Client: What surface does this antibody Fv cover on its target, an ABM domain-containing protein from Pseudomonadota?

The target sequence is MKYVVTSVWKHPAALDWQQMRQNMSQFKGNPHIAEIHWYEIDETTHGSVAIYHSKEAYEANLAAQEQNRAKSTSEYSIQMLHEAHGESHVDFTSL

The starting Fv is VH: EVQLQQSGGELAKPGASVKMSCKSSGYTFTSYAIHWAKQAAGAGLEWIGYIRPRSGETAYNAAFKGKATLAADKSSSTAYMAAAALTSEDSAVYYCARIGSLKAAYWGQGTTLTVSS VL: DVLMTQAPLTLPVSLGDQASISCRSSQALLKFFGNSLLEWYLQKPGQSPALLIYKASNRASGVPDRFSGSGSGTDFTLKISRVEAEDLGVYYCFQYSLDDATFGGGTKLEIK

Predicted starting complex, target first:
């Protein structure tokens, strides 16, 4: 059963999405993640949806996720506003 | 074309209140913060605060906390600044602006407030 | 709170001169992906301010290349390589962060 993580982030200025795509490409091969989307909400707010292959895959990635989030906060002044996560009980790709 | 159109000048007596407006057009109002600044005659620009229309989030310069109140109406794409307990020291031109947005900035034409005894 | 101090307060020049305006912050300005969130504005007499420089060194669209911004940390500089009459007015630096912003006190560029 896939595991879904959603989060919303605040930052002091608009993201450069071209640079963000470049920066994030180094993580494309993460074996725990089935799918990830970063999307713009407004000038200083963006969202993320990460779909892990399972809850166990999510848990195996927690240390790396916490390290990446701490780096974003300390280096880029990006702060989490909200996070929620849970098992994907309804998945249209498997219906 | 991005435009910020401010309300007309105000004449007020000490102790009164005022509410001035800033109507945005030519862009998605809820995507950007609106900042406010004061410029007294012969003085520099002084940052008052901002509002983020999508969330209603505000931040204020400590000097204006309790003096100014910022609001936004998403349905009319209009930001507002209210000021209470006016004194002659509140006499100034007040600007609204879409600034801190990197590549481009947009300013209203300014609203002159005159507080006279 | 971040204080922004500009120098000089008044800068008398002759047309064609080079001009240099300083802006200093009381603490290192917020960086965002390696860029200081600092802007420069020019306010001509009777007008609203207009953006010259963003992210400390990037010229806004339509700004002549005689304007250049530089600096990092606490020290920032705006330079005009050859002052023209249309450059006269008051220059402001502006810093901003997640929930704070500050204008410098201004530098008036005027004819000697």
């Amino acid at each position: 059963m896939k595991y879904v993580v959603t989060s919303v982030w605040k930052h002091p200025a608009a993201l450069d999405w071209q640079q963000m795509r470049q920066n994030m490409s180094q993580f494309k091969g993460n074996p725990h993640i089935a799918e990830i989307h970063w999307y713009e909400i407004d000038e200083t707010t963006h969202g993320s949806v990460a779909i892990y292959h399972s809850k166990e895959a999510y848990e195996a990635n927690l240390a790396a996720q916490e390290q990446n989030r701490a780096k974003s906060t300390s280096e880029y002044s990006i702060q989490m506003l909200h996070e929620a996560h849970g098992e994907s009980h309804v998945d249209f790709t498997s219906l | 074309e991005v435009q910020l159109q401010q309300s007309g000048g105000e004449l007020a007596k000490p102790g009164a209140s005022v509410k001035m407006s800033c109507k945005s057009s030519g862009y998605t109002f809820t995507s950007y913060a609106i900042h406010w600044a004061k410029q007294a005659a012969g003085a520099g620009l002084e940052w008052i605060g901002y509002i983020r229309p999508r969330s209603g989030e505000t931040a204020y310069n400590a000097a204006f906390k309790g003096k100014a109140t910022l609001a936004a109406d998403k349905s009319s794409s209009t930001a507002y600044m209210a000021a209470a307990a006016l004194t002659s020291e509140d006499s100034a031109v007040y600007y609204c602006a879409r600034i801190g947005s990197l590549k481009a900035a947009y300013w209203g034409q300014g609203t002159t407030l005159t507080v006279s005894s | 709170d971040v204080l922004m101090t500009q120098a000089p307060l008044t800068l008398p020049v002759s047309l064609g001169d080079q001009a240099s305006i300083s802006c200093r912050s009381s603490q290192a300005l917020l960086k965002f992906f390696g860029n200081s969130l600092l802007e420069w504005y020019l306010q001509k007499p009777g007008q609203s301010p207009a953006l010259l420089i963003y992210k400390a060194s990037n010229r806004a669209s339509g700004v002549p290349d005689r304007f250049s911004g530089s600096g990092s940390g606490t020290d920032f500089t705006l330079k005009i390589s050859r002052v023209e009459a249309e450059d006269l007015g008051v220059y402001y630096c502006f810093q901003y962060s997640l929930d704070d912003a500050t204008f410098g006190g201004g530098t008036k560029l005027e004819i000697k």

Consultant: It covers a largely nonpolar patch of loops and helix, beside a charged region of strands and a turn. All structures and binding changes here are computational predictions, unconfirmed by measurement. H: and L: mark the binder's heavy and light chains, and target residues have no prefix. Numbering is sequential along each chain.

Client: How does H:S101G/L:F32G/L:Y96M look for binding?

Consultant: Very poor; predicted binding deteriorates sharply, so the starting design remains the baseline. There, L:F32 in CDR-L1 lies against H11, P12, A13, L15 and Y76, H:S101 hydrogen-bonds to E43, and L:Y96 grazes P12 and A13. The new design cannot be placed reliably on the target. Losing the phenylalanine ring is a plausible cause, but no substitution is isolated.

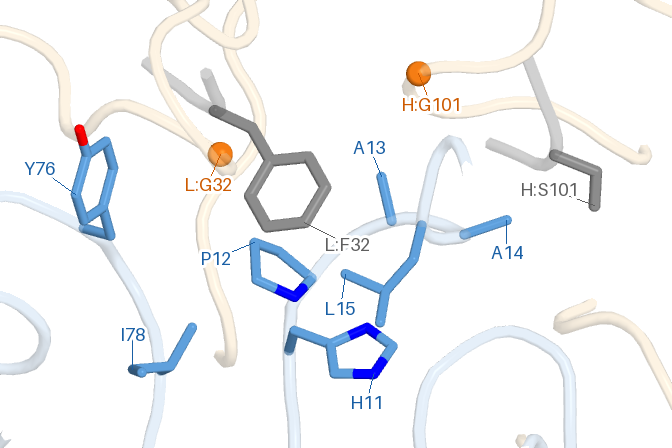
L:F32G and H:S101G are shown with H11, P12, A13, L15 and Y76, with old side chains gray, new ones orange and target residues blue. In every panel, a dashed line is a polar contact in that particular model; the text goes by what most predictions agree on, which may be fewer bonds.

Client: Suppose I say H:A33L/L:Y96I would impair recognition of the target. True?

Consultant: Not true; recognition is predicted to improve, and this becomes the baseline. Both contacts stay slight: H:L33 brushes T44 where alanine brushed E43, and L:I96 grazes only P12. In CDR-H2, H:R52 trades packing on T44 for a hydrogen bond to T45 and takes over the D42 salt bridge from H:R54, which now bonds to the I41 backbone. That rearrangement may explain the gain.

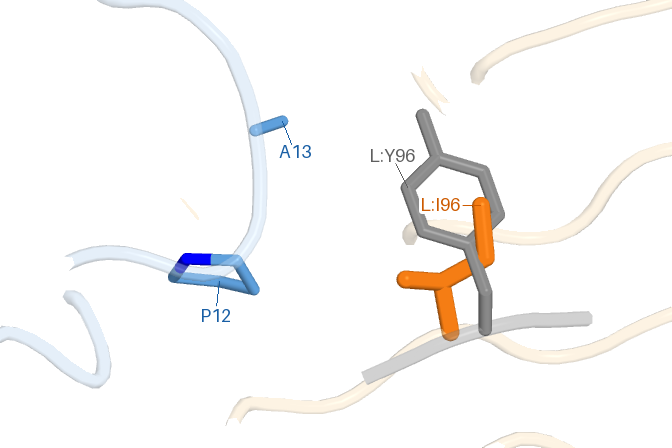
L:Y96I is shown with P12 and A13.

Client: If H:S101A were made, would binding suffer?

Consultant: No, it is expected to hold steady, and the baseline stays. Alanine lacks the hydroxyl through which this CDR-H3 serine bonds to E43, and it makes no lasting contact. That bond apparently contributes little, perhaps because water serves the glutamate equally well.

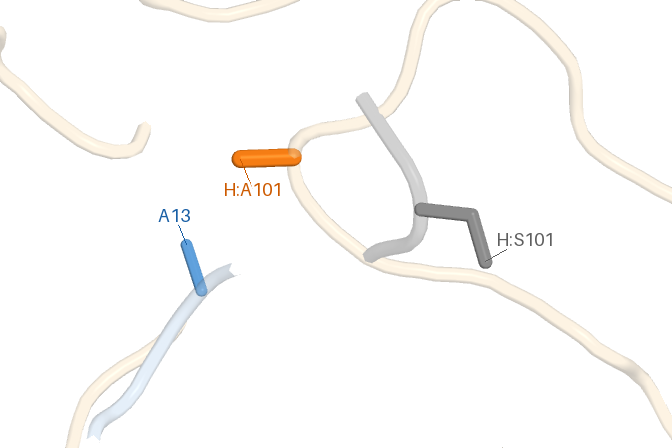
H:S101A is shown near A13, with the old binder laid onto the new pose.

Client: If the binder carried H:R52H/L:F33W/L:S97W, would its binding get stronger?

Consultant: No, predicted binding weakens greatly, and the design is dropped. In the baseline, H:R52 engages D42, T44 and T45, L:F33 nestles among L15, M20, Y76 and I78, and L:S97 skims P12. No dependable complex emerges afterward. Histidine lacks arginine's reach and reliable charge, and the tryptophans may crowd the site; any of these could be responsible.

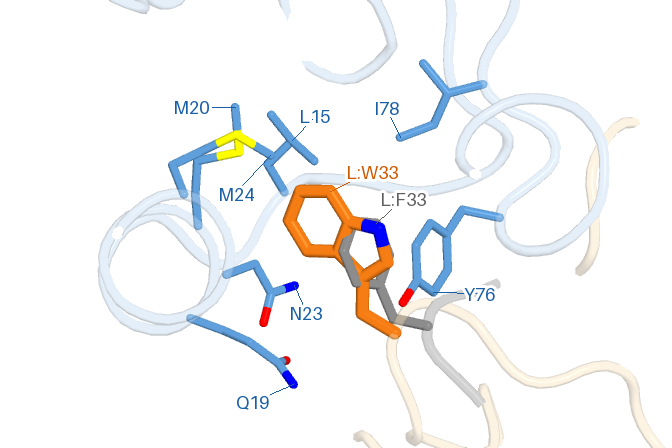
L:F33W is shown with L15, Q19, M20, Y76 and I78.

Client: True or false: with H:Y50K/H:R54H, the binder no longer binds as well as the baseline.

Consultant: False; in the model it binds about as well, and the baseline is kept. H:Y50 only grazes K10, and lysine there finds no steady partner. H:H54 still rests against I41 but lacks arginine's hydrogen bond to that backbone, which suggests the bond is dispensable.

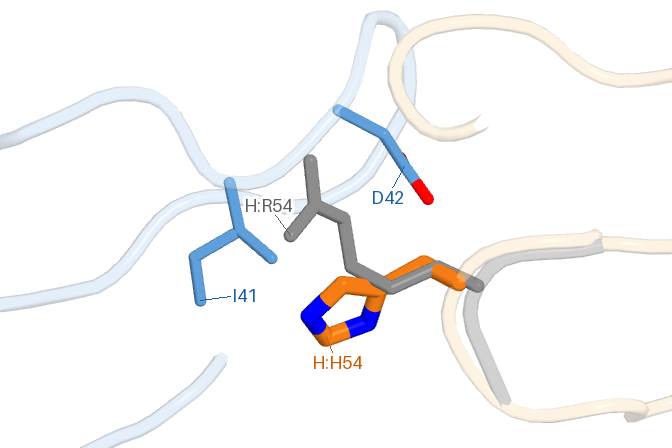
H:R54H is shown with I41 and D42.

Client: How does H:Y50K/L:L30Y look for binding?

Consultant: Unremarkable, with predicted binding about unchanged, so neither is adopted. The faint K10 contact disappears again, and L:Y30 merely brushes S77, where leucine sat snugly. H:R54 exchanges its I41 backbone bond for a salt bridge with D42. These shifts may be minor or may offset each other.

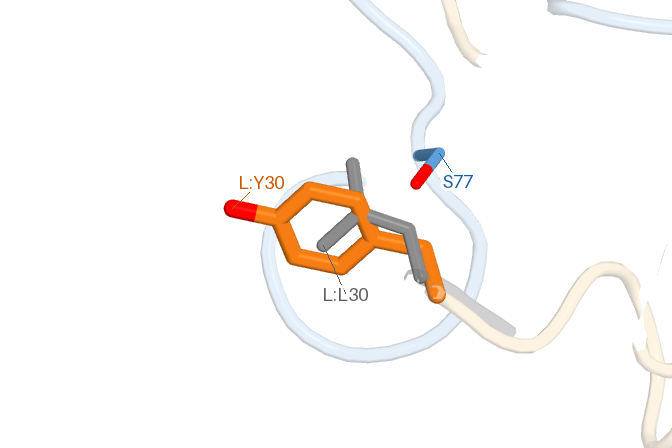
L:L30Y is shown with S77.

Client: Suppose I say H:R52Y/L:S97Y would impair recognition. True?

Consultant: True, modelled recognition is severely impaired, and the baseline stands. Tyrosine cannot reproduce the salt bridge from H:R52 to D42, and a ring replaces the small L:S97 beside P12. There is no trustworthy pose to inspect. Both designs that alter this pair fare badly, so arginine loss and added bulk cannot be told apart.

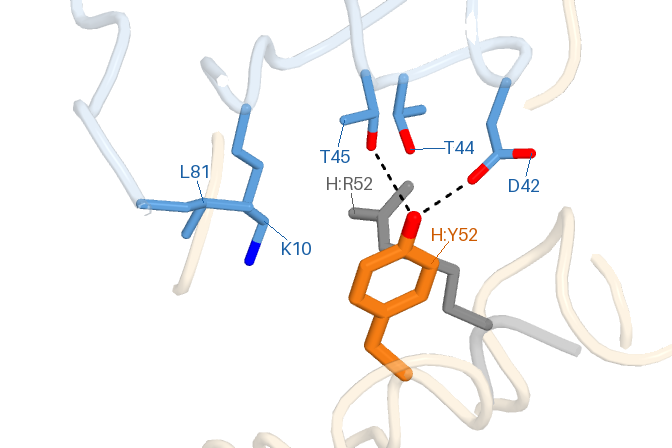
H:R52Y is shown with K10, D42, T44 and T45.

Client: If L:L29V were made, would binding suffer?

Consultant: No, computed binding actually improves, and the valine joins the baseline. Neither residue makes steady contact with the target, but the neighbours shift. L:L30 gains P12, L:F33 gains D16 and Q19 while leaving I78, and L:F32 leaves A14. The smaller, branched side chain probably acts indirectly, by changing how CDR-L1 sits.

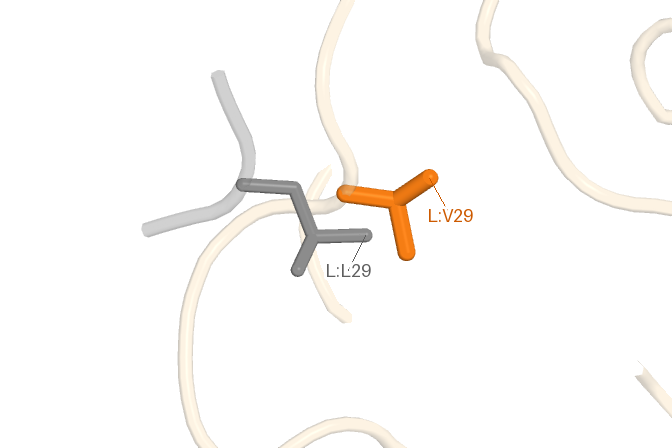
L:L29V is shown with no target residue close enough to draw.

Client: If the binder carried L:F32V/L:L98F/L:D99Q, would its binding get stronger?

Consultant: No, it is predicted to weaken instead, so the baseline holds. L:V32 keeps only P12 from phenylalanine's broad footprint, and neutral L:Q99 loses aspartate's salt bridge with K10. L:F98 retains leucine's contacts with K10, H11 and P12 and adds S77, I78 and Q79, but that apparently does not compensate.

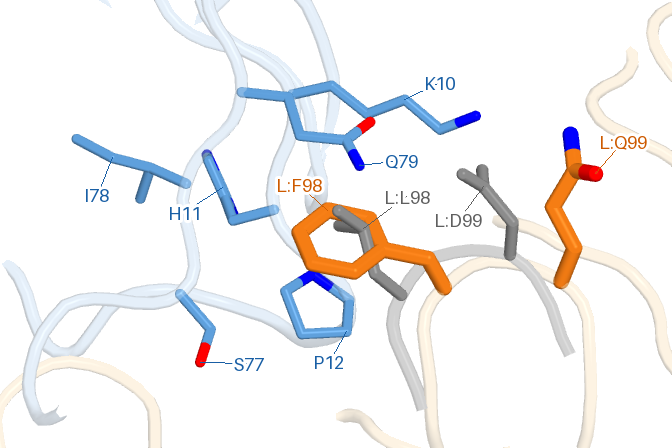
L:L98F/L:D99Q is shown with K10, H11, P12, S77, I78 and Q79.

Client: True or false: with H:Y50G/H:L102I, the binder no longer binds as well as the baseline.

Consultant: True, it is expected to bind less well and is set aside. Glycine loses tyrosine's light touch on K10, H:I102 grazes A14 where leucine grazed E43, and L:F33 leaves D16. Such small changes hardly explain the result. Since designs with H:Y50K hold steady, glycine's flexibility or isoleucine's branching seems a likelier cause than the lost K10 contact.

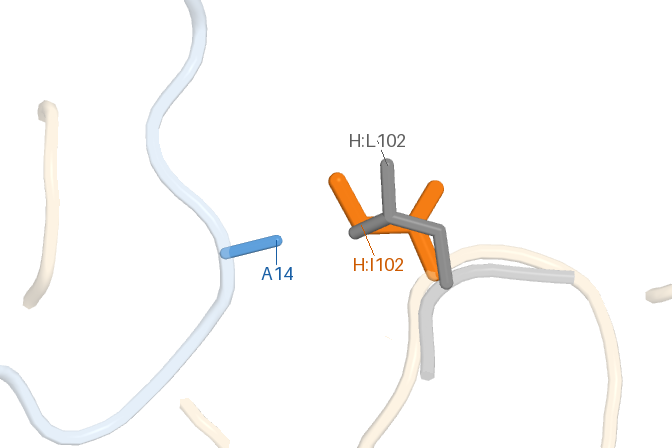
H:L102I is shown with A14.

Client: How does H:L33Q look for binding?

Consultant: Poor; modelled binding deteriorates, so leucine stays. Glutamine forms a hydrogen bond to T44, which leucine only brushes. However, H:R52 loses its salt bridge with D42 and sits near the similarly charged K10. The new bond seems to come at the expense of a more valuable neighbouring interaction.

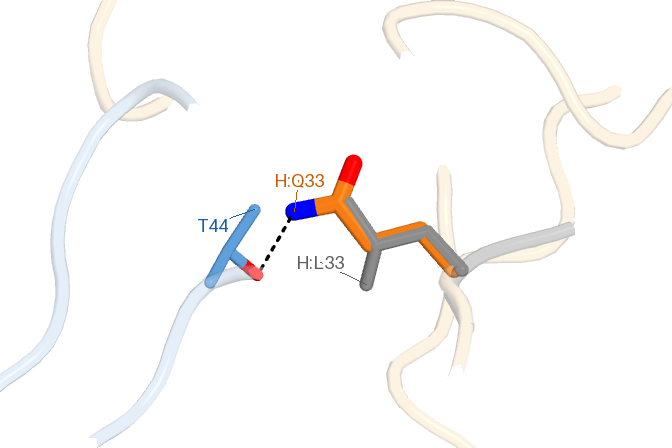
H:L33Q is shown with T44.

Client: Suppose I say L:L37I would impair recognition. True?

Consultant: True, the prediction is for impaired recognition, and the baseline is unchanged. Leucine fits against P12 and A13, whereas isoleucine scarcely reaches them, and L:F33 also loses D16. The two side chains are equal in size and both nonpolar, so shape probably matters here.

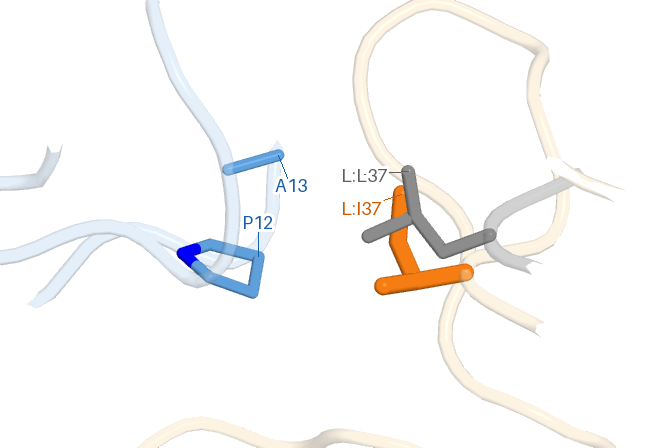
L:L37I is shown with P12 and A13.

Client: If L:L98H/L:D99T were made, would binding suffer?

Consultant: Yes, predicted binding suffers, and neither is kept. L:H98 gives up leucine's contact with K10, though it reaches Q79 and bonds to the S77 backbone. L:T99 only grazes K10, without the salt bridge, and H:R52 lies near that lysine. As with the design containing L:D99Q, removing a negative charge beside K10 is a reasonable but unproven explanation.

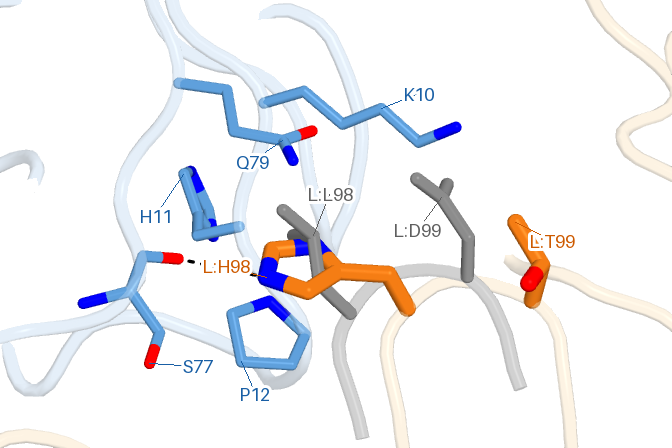
L:L98H/L:D99T is shown with K10, H11, P12, S77 and Q79.

Client: If the binder carried H:R54M/H:S101K/L:F33H, would its binding get stronger?

Consultant: No, computed binding weakens, leaving the baseline in place. H:M54 touches I41 without the backbone bond, and H:K101 lies against A13 instead of bonding to E43. L:H33 gains hydrogen bonds to Q19 and the D16 backbone but loses M20. Earlier designs tolerate losing those heavy-chain bonds, so reduced nonpolar packing or the new lysine may be the cost.

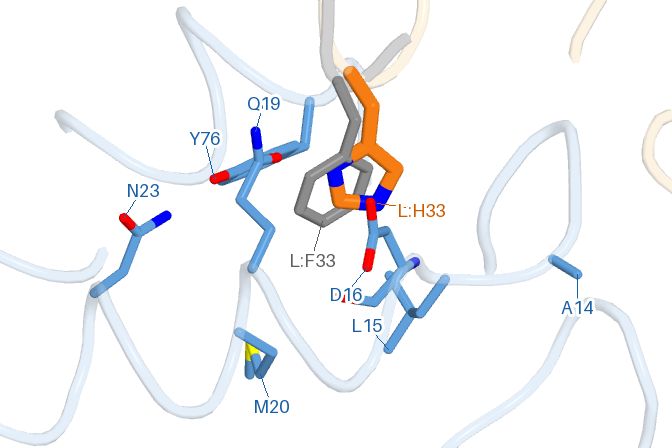
L:F33H is shown with L15, D16, Q19 and M20.

Client: True or false: with H:S55N/L:K31D/L:A101Y, the binder no longer binds as well as the baseline.

Consultant: False; it is predicted to bind better and becomes the baseline. Where alanine has no steady contact, L:Y101 in CDR-L3 presses against P12 and hydrogen-bonds to its backbone. L:D31 grazes Y76 where lysine grazed E75, and H:N55, like serine, has no lasting partner. H:L33 also settles against T44. The tyrosine is the most direct explanation, though its effect is not isolated.

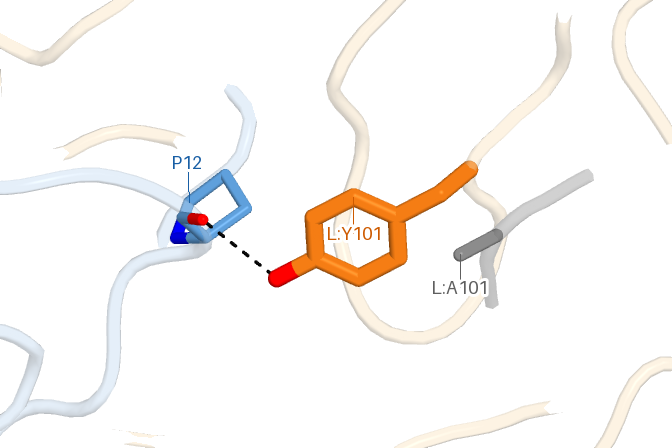
L:A101Y is shown with P12.

Client: Which design is best overall?

Consultant: That last one, which carries H:A33L/H:S55N/L:L29V/L:K31D/L:Y96I/L:A101Y. Its predicted binding is far better than at the start, with moderate confidence in the interface.

Its sequence is VH: EVQLQQSGGELAKPGASVKMSCKSSGYTFTSYLIHWAKQAAGAGLEWIGYIRPRNGETAYNAAFKGKATLAADKSSSTAYMAAAALTSEDSAVYYCARIGSLKAAYWGQGTTLTVSS VL: DVLMTQAPLTLPVSLGDQASISCRSSQAVLDFFGNSLLEWYLQKPGQSPALLIYKASNRASGVPDRFSGSGSGTDFTLKISRVEAEDLGVYYCFQISLDDYTFGGGTKLEIK

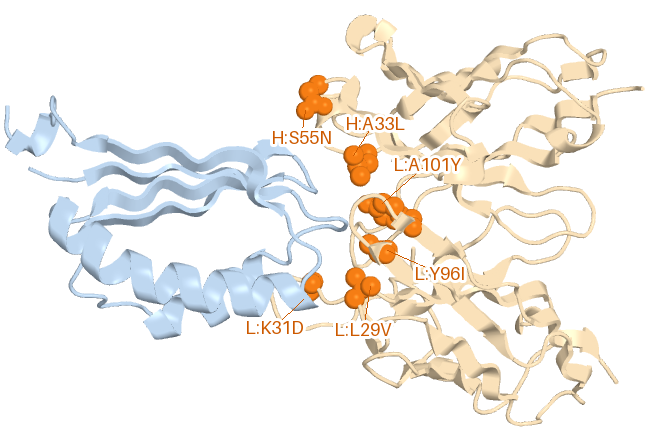
The final complex is shown with the target pale blue, the binder pale orange and side chains that differ from the start as orange spheres.

Client: What does this target want from a binder?

Consultant: The predictions favor close nonpolar packing around P12, supplied by L:L37, L:I96, L:L98 and L:Y101, with the tyrosine also bonding to the backbone. They favor keeping the rings of L:F32 and L:F33, which in the final design cover L15, M20, M24 and I78 between them, and a valine behind them at L:29. On the charged side, they favor H:R52 facing D42, T44 and T45, nonpolar H:L33 beside T44, and the acidic L:D99 and H:E57 paired with K10.

The hydrogen bonds from H:S101 and H:R54 look dispensable. The predictions argue against shrinking L:F32, replacing H:R52, putting a large ring at L:97 or neutralizing L:D99, although those warnings all come from combined substitutions. Single substitutions warn against changing the branching of L:L37, and against gaining a hydrogen bond at H:33 while disturbing the salt bridge next to it.